Designing a nanobody against a RelE/ParE family toxin

The target was a RelE/ParE family toxin from a type II toxin-antitoxin system of Pseudonardiales-order bacteria (Pseudonocardiales), possibly just one domain of the protein.

Target sequence: MTYKIEVDPEARDQIRGLPPALLNALGEVMSMLELTPWHGAPFVAANPDGSVRQIVFGHGGTTVVVYMILEHQLRVDVLKVMWVG

Starting nanobody (VHH): QVQLQESGGGLVQAGGSLRLSCAASGNIPPRNTMGWYRQAPGKEREFVASISYVGTTNYADSVKGRFTISRDNAKNTVYLQMNSLKPEDTAVYYCAVSVVFASMEPGDADYWGQGTQVTVSS

Structure prediction before any mutation:
């Protein structure tokens, strides 16, 4: 069973702005979102069961994917890909 | 650089079957999404099917139940089994690869093949 990934327009622009060196790491994140999206950390720590999740990736942990799980639809919406460093 | 080599197109009678193949070669990230688009004369290129590295599939409504997409990750090759072909399936079929996007929206493809003609006669 896998989740279908949709990428919001803002996140698409952010992904296209990433250095090429991050593409493999991002590909691994996308595969995880398809298989086990609930393993990401909660976006709001006070809401640990919330459907908005995040995954840090990249060398030194400088980039984060923020996404929402739509469990009833078996879909994940990627909302943002942000620089945190 | 990256090359996409399509094969398997041709002429077939309505109700028949064809299997398209597309092998990707060159330096591409291995966790990619591969898919097929088609373009009939005078029409815009339309999505047909896609498959992610982990096996997640998407199909256009017009081909669901008749076409099956599959991939061999070790060979970086995608296949499209087309059954119960209809004259309206006549088009040039293009292989496409996206290195980061699991859904294959227009503009998501980073690489395109040159296309292979599929013609379905009545």
């Amino acid at each position: 069973m896998t989740y279908k990934i949709e990428v919001d327009p803002e996140a698409r622009d952010q992904i296209r702005g990433l250095p090429p060196a991050l593409l493999n790491a991002l590909g691994e994140v996308m595969s995880m979102l398809e298989l086990t999206p609930w393993h990401g950390a909660p976006f709001v720590a006070a809401n640990p069961d919330g459907s908005v999740r995040q995954i840090v990736f990249g060398h030194g942990g400088t980039t984060v994917v923020v996404y929402m799980i739509l469990e009833h639809q078996l879909r994940v919406d990627v909302l943002k890909v942000m620089w945190v460093g | 650089q990256v090359q996409l080599q399509e094969s398997g197109g041709g002429l077939v009678q309505a109700g028949g079957s064809l299997r398209l193949s597309c092998a990707a070669s060159g330096n591409i990230p291995p966790r990619n999404t591969m898919g097929w688009y088609r373009q009939a004369p005078g029409k815009e290129r339309e999505f047909v099917a896609s498959i992610s590295y982990v096996g997640t599939t998407n199909y256009a409504d017009s081909v669901k139940g008749r076409f099956t997409i599959s991939r061999d990750n070790a060979k970086n090759t995608v296949y499209l089994q087309m059954n119960s072909l209809k004259p309206e399936d006549t088009a040039v079929y293009y292989c496409a690869v996206s290195v980061v996007f699991a859904s294959m929206e227009p503009g998501d493809a980073d690489y395109w093949g040159q296309g292979t003609q599929v013609t379905v006669s009545s």

Numbering is sequential along each chain and follows no antibody scheme. The target's site combined a strand from Lys4 to Val7 with helical surfaces bearing charged residues (Arg12, Arg16, Glu34) and hydrophobic ones (Ile15, Leu23, Leu26, Met30). The nanobody met it with all three binding loops, CDR1 to CDR3.

Structures and outcomes alike were computed rather than measured, with each effect resting on a model's rating of the predicted interface. Each design was built on and compared with the current lead, the best design up to that point.

1. D108E lengthened a CDR3 aspartate that formed salt bridges with target Arg12 and Arg16. Predicted affinity was about the same, and the starting design remained the current lead. Glu108 lost the Arg16 bridge but kept the one to Arg12 and packed against that residue, which may have compensated.

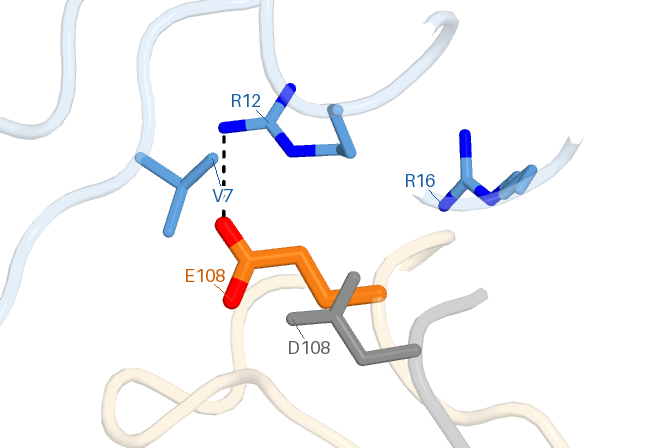
D108E near target Val7, Arg12 and Arg16, with the old side chain gray, the new one orange and target residues blue. These views use one predicted model apiece and draw its polar contacts as dashes; the text goes by what most predictions agree on, which may be fewer bonds.

2. P29D put an acid in place of a CDR1 proline that grazed target Asn24. Predicted affinity was lower, and the replacement was dropped. The complex could not be modelled reliably, so contacts offered no explanation.

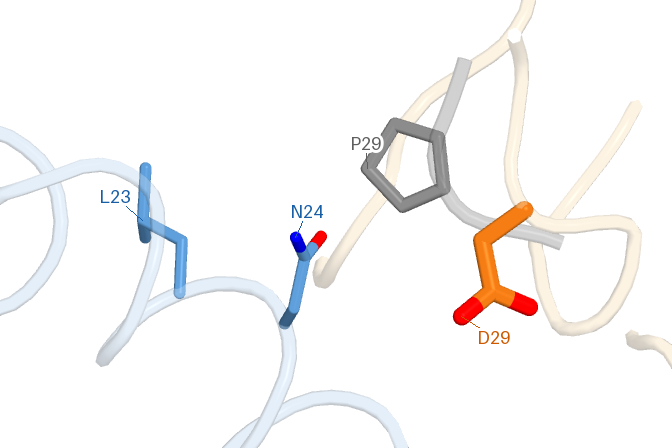
P29D beside target Leu23 and Asn24.

3. S52T/P106S changed CDR2 Ser52, which hydrogen-bonded to target Glu34, and CDR3 Pro106, which had no consistent contact. With higher predicted affinity, this became the current lead. Thr52 kept the bond and added packing against Glu34, while Ser106 brushed target Arg12. Binder Pro29 gained packing with target Leu23, and binder Val100 traded target Leu26 for Arg12 and Arg16. The interface seemed to resettle, though neither replacement could be credited alone.

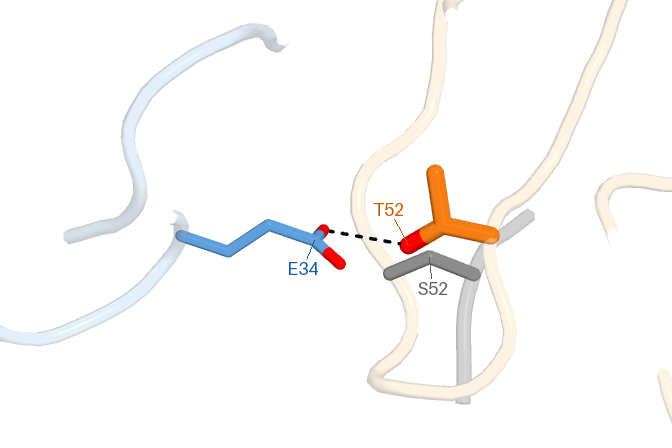
S52T beside target Glu34.

4. P29N replaced the CDR1 proline, now resting against target Leu23, with a neutral amide. Predicted affinity was far lower, and the design was discarded. No dependable structure emerged, so losing proline's packing or rigidity was only a possible cause.

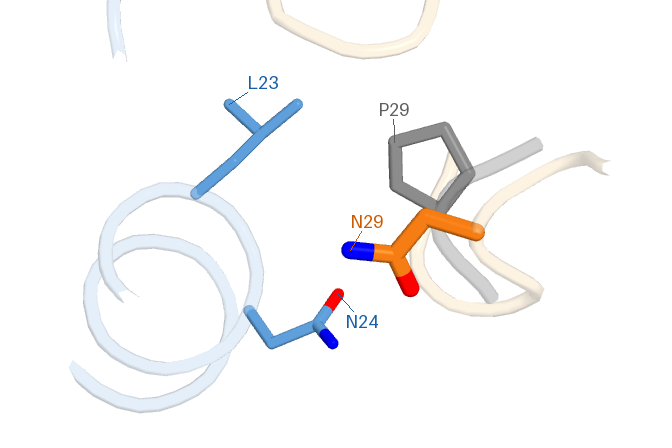
P29N overlaid on the earlier design's pose, with target Leu23 and Asn24.

5. P29N/T33P/T52S altered binder Pro29, against target Leu23; Thr33, without a stable contact; and Thr52, bonded to target Glu34. Predicted affinity was higher, and all three were carried forward. Asn29 hydrogen-bonded to target Asn24, Ser52 held Glu34, and Pro33 made no lasting contact. Asn29 evidently depended on one or both accompanying replacements; perhaps Pro33 restored stiffness to CDR1.

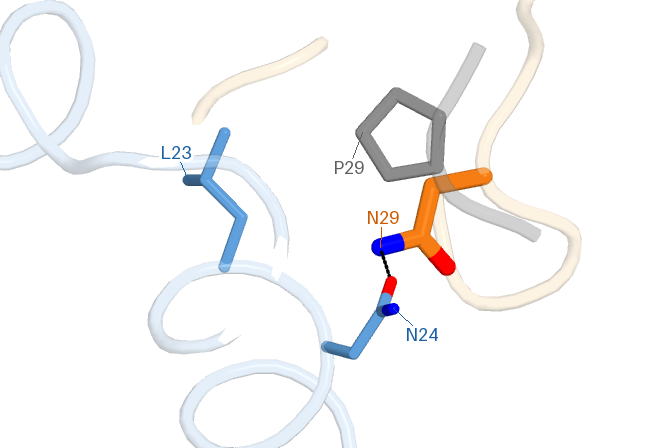
P29N with target Leu23 and Asn24.

6. A109V enlarged a CDR3 residue that had no regular target partner. Predicted affinity was essentially unchanged, and alanine stayed. Val109 found no partner either, which probably explained the indifference.

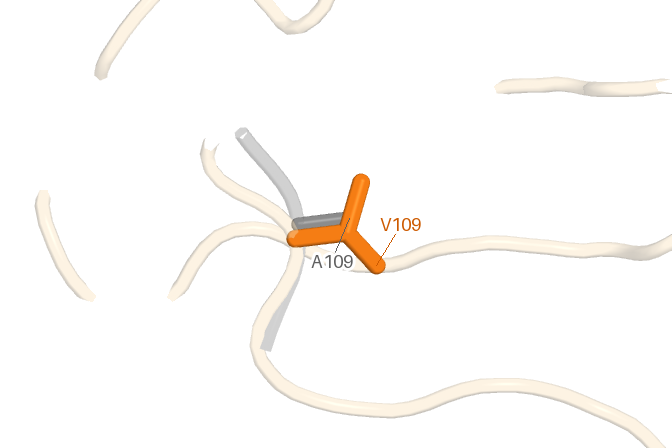
A109V, with no target residue close enough to draw.

7. A102L/S103V/S106W added bulk to CDR3. Binder Ala102 lay against target Val7, Ser103 touched target Lys4 and bonded backbone to backbone with Ile5, and Ser106 grazed target Glu6. The design had lower predicted affinity and was dropped. Leu102 contacted target Glu6, Val7 and Arg12, Val103 kept the backbone bond, and Trp106 made no stable contact. Crowding beside the strand was plausible, but no replacement was isolated.

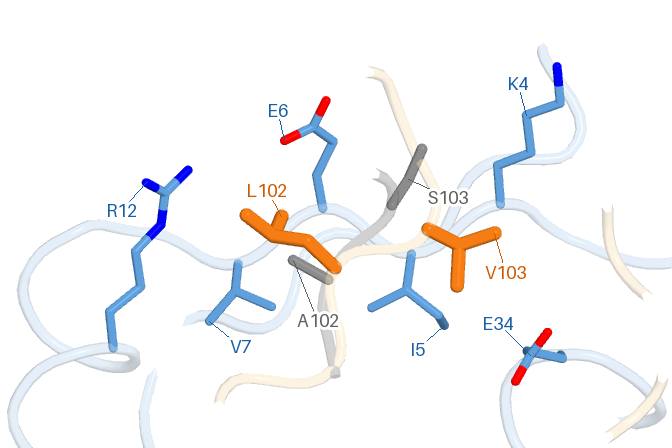
S103V and A102L near target Lys4 to Val7 and Arg12.

8. V100Q put a polar amide where a CDR3 valine nestled among target Arg12, Ile15 and Arg16. Predicted affinity was much lower, so valine stayed. Gln100 touched only Arg12, and binder Asp110 lost its salt bridge to target Arg16. Isoleucine and the arginines' hydrocarbon stems probably suited a compact hydrophobic group better.

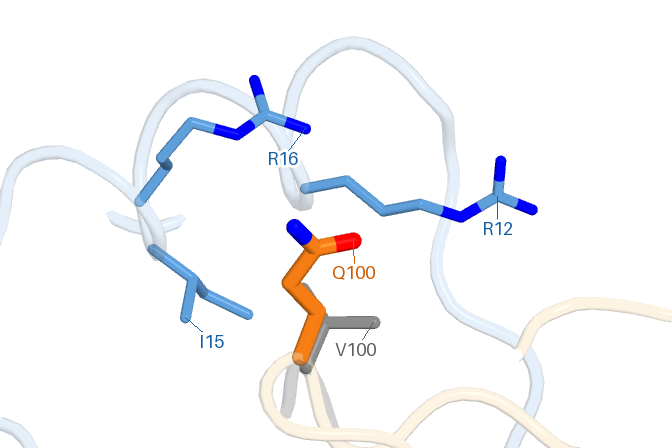
V100Q among target Arg12, Ile15 and Arg16.

9. M104L exchanged a CDR3 methionine that made no persistent target contact. Predicted affinity came out higher, giving a new current lead. Leu104 also lacked a partner, but binder Ser106 gained a hydrogen bond to target Glu6, suggesting an indirect effect through loop shape.

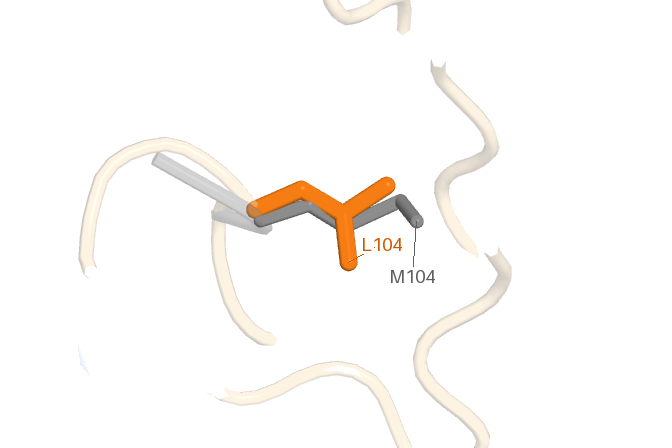
M104L, with no target residue near enough to show.

10. N29R/R31N/S52A changed binder residues that hydrogen-bonded to target Asn24, Ser31 and Glu34, respectively; binder Arg31 also lay along target Gly27 and Glu28. Predicted affinity was lower, and none was kept. Arg29 still bonded to Asn24 and reached target Pro20 and Leu23, but Asn31 retained only Gly27, and Ala52 scarcely met Glu34. The lost hydrogen bonds may have outweighed the added packing.

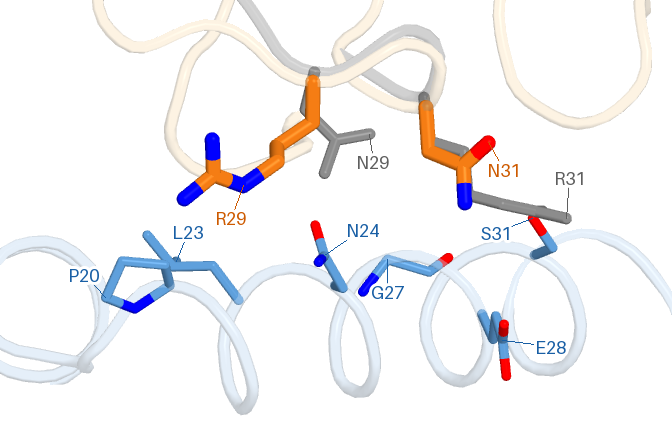
R31N and N29R near target Pro20, Leu23, Asn24, Gly27, Glu28 and Ser31.

11. V99P/F101Y changed CDR3 Val99, which brushed target Ile15, and Phe101, which by now sat against target Leu26, Gly27 and Met30. Predicted affinity was far lower, and both were discarded. Pro99 made only faint contacts, while Tyr101 kept the packing and bonded to the backbone of target Leu23. The contacts did not explain the loss; burying a hydroxyl or constraining the loop might have been costly.

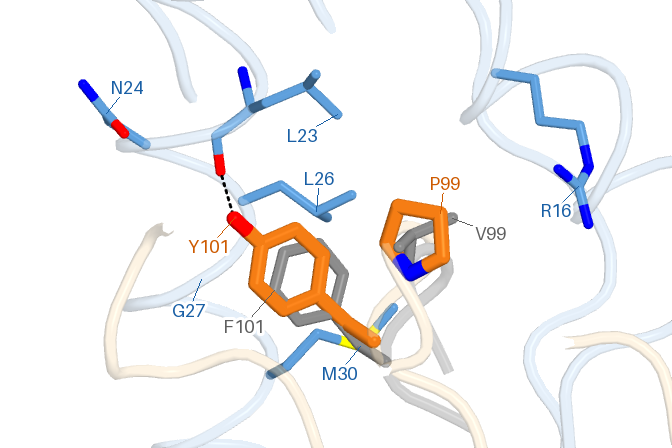
F101Y and V99P near target Leu23, Leu26, Gly27 and Met30.

12. F101L removed the binder's aromatic ring from target Leu26, Gly27 and Met30. The result was much lower predicted affinity, so phenylalanine stayed. Leu101 touched the same residues, but perhaps covered them less fully than a flat ring.

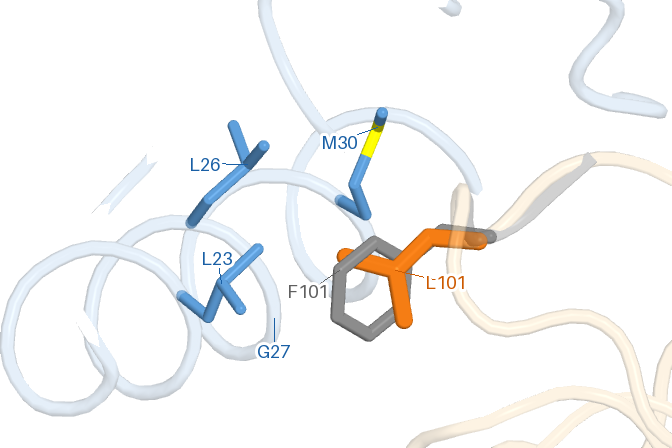
F101L with target Leu23, Leu26, Gly27 and Met30.

13. F101R substituted a charged side chain for the same ring on target Leu26, Gly27 and Met30. Predicted affinity was far lower, and the current lead stood. The binder's placement was uncertain, though a charge would probably suit this nonpolar patch poorly.

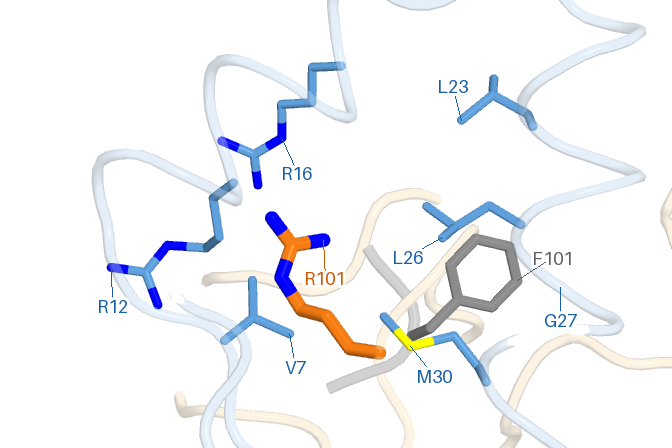
F101R with target residues including Arg12, Leu26, Gly27 and Met30.

14. N58G removed a CDR2 side chain that only skimmed target Lys4. Higher predicted affinity made this the current lead. Gly58 remained marginal, but binder Thr56 gained packing against Lys4, and binder Ser106 switched its hydrogen bond from target Glu6 to Arg12. Glycine may have let CDR2 settle closer.

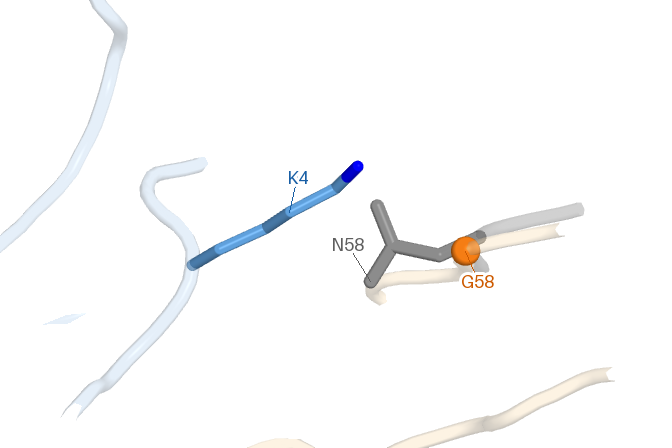
N58G beside target Lys4.

15. V54P/F101I replaced CDR2 Val54, against target Ser31 and Glu34, and CDR3 Phe101, on the target's Leu26, Gly27 and Met30 patch. Predicted affinity was far lower, and neither was kept. No trustworthy arrangement was obtained. Losing the ring was a likely contributor, given F101L, but proline could also have mattered.

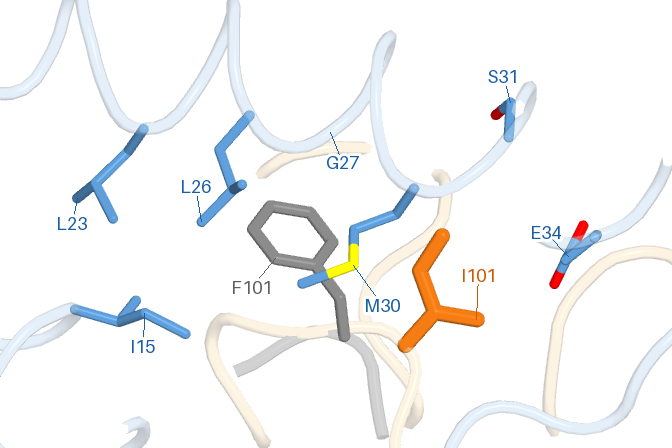
F101I with target residues including Ile15, Leu26, Gly27 and Met30.

16. N29Q/Y53R/T57N changed binder Asn29, bonded to target Asn24, and CDR2 Tyr53 and Thr57, which grazed target Ser31 and Lys4, respectively. Predicted affinity hardly moved, and the current lead stayed. Gln29 lay against target Leu23 and Asn24, and Asn57 had no stable contact. Arg53 formed a salt bridge with target Glu28 and hydrogen bonds with Gly27, Ser31 and Glu34. Binder Arg31 meanwhile lost its contacts, so one arginine apparently took over the other's role.

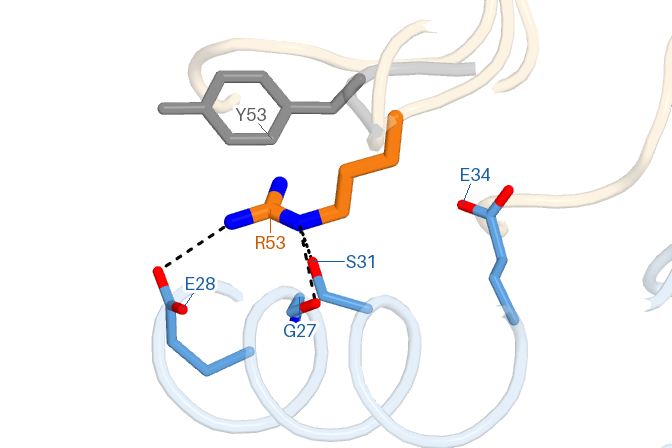
Y53R with target Gly27, Glu28, Ser31 and Glu34.

17. T56S/T57V/G58V altered CDR2, where Thr56 hydrogen-bonded to target Thr2 and Glu34 and packed against Thr2 and Lys4. Binder Thr57 and Gly58 just reached Lys4. Predicted affinity was lower, and the design was dropped. Ser56 held only Thr2, and the valines made little or no contact. Losing threonine's other partners was a plausible cause, though untested alone.

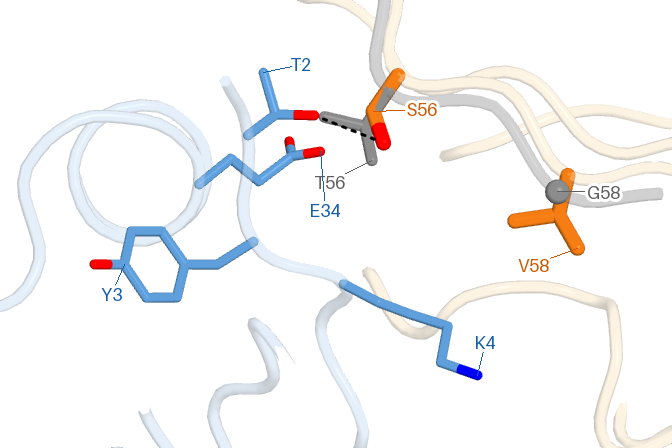
T56S and G58V near target Thr2, Tyr3, Lys4 and Glu34.

18. V54A/S103Q/E105K changed binder Val54, against target Ser31 and Glu34; Ser103, backbone-bonded to target Ile5; and Glu105, salt-bridged to target Lys4. The combination gave lower predicted affinity and was not kept. Ala54 lost Ser31, Gln103 preserved the backbone bond, and Lys105 paired with target Glu6. Reduced packing may have contributed, as may the loss of binder Ser106's bond to target Arg12.

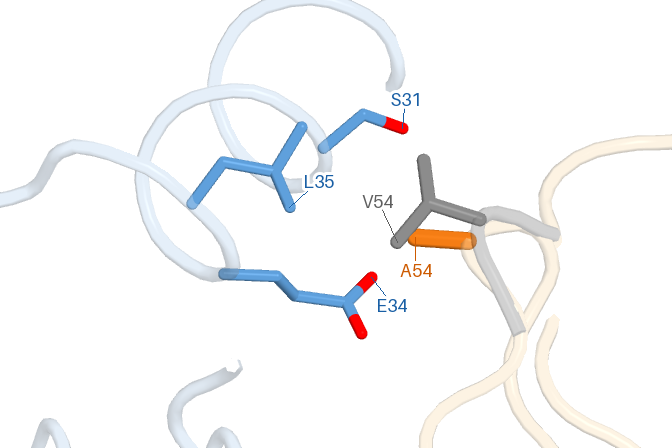
V54A with target Ser31, Glu34 and Leu35.

Design 14 was the best overall, carrying P29N/T33P/N58G/M104L/P106S relative to the start. Its predicted affinity was far higher than the starting nanobody's, and its interface was modelled with confidence.

Final sequence: QVQLQESGGGLVQAGGSLRLSCAASGNINPRNPMGWYRQAPGKEREFVASISYVGTTGYADSVKGRFTISRDNAKNTVYLQMNSLKPEDTAVYYCAVSVVFASLESGDADYWGQGTQVTVSS

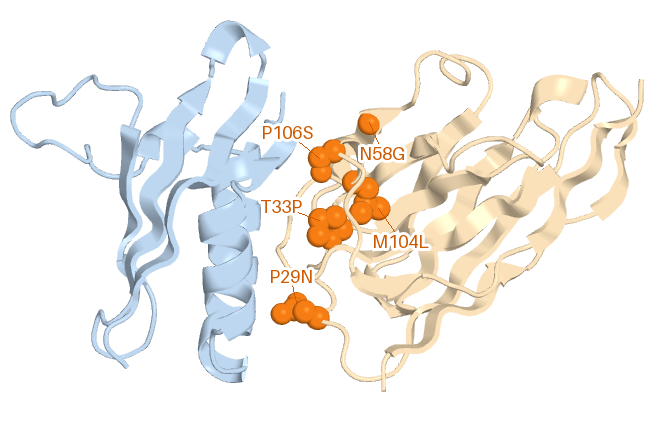
The final complex, with the target pale blue, the binder pale orange and side chains that differ from the start as orange spheres.

The predictions favored a hydrophobic CDR3 center: compact Val100 among target Arg12, Ile15 and Arg16, and aromatic Phe101 on target Leu26, Gly27 and Met30. Beside it, the binder's small Ala102 met target Val7, and its Ser103 paired with the backbone of target Ile5. Binder acids Glu105, Asp108 and Asp110 matched target Lys4, Arg12 and Arg16, respectively.

In the other loops, the predictions favored hydrogen-bonding side chains: binder Asn29 for target Asn24, Arg31 for target Ser31, and Ser52 and Thr56 for target Glu34, with binder Val54 packing alongside. These preferences came mostly from combined replacements, and Asn29 depended on its context. Binder Leu104 and Gly58 each raised predicted affinity with little direct contact. The models argued against replacing binder Phe101 or putting a polar amide at position 100, and more tentatively against adding bulk beside the target strand or trimming the CDR2 side chains around target Glu34.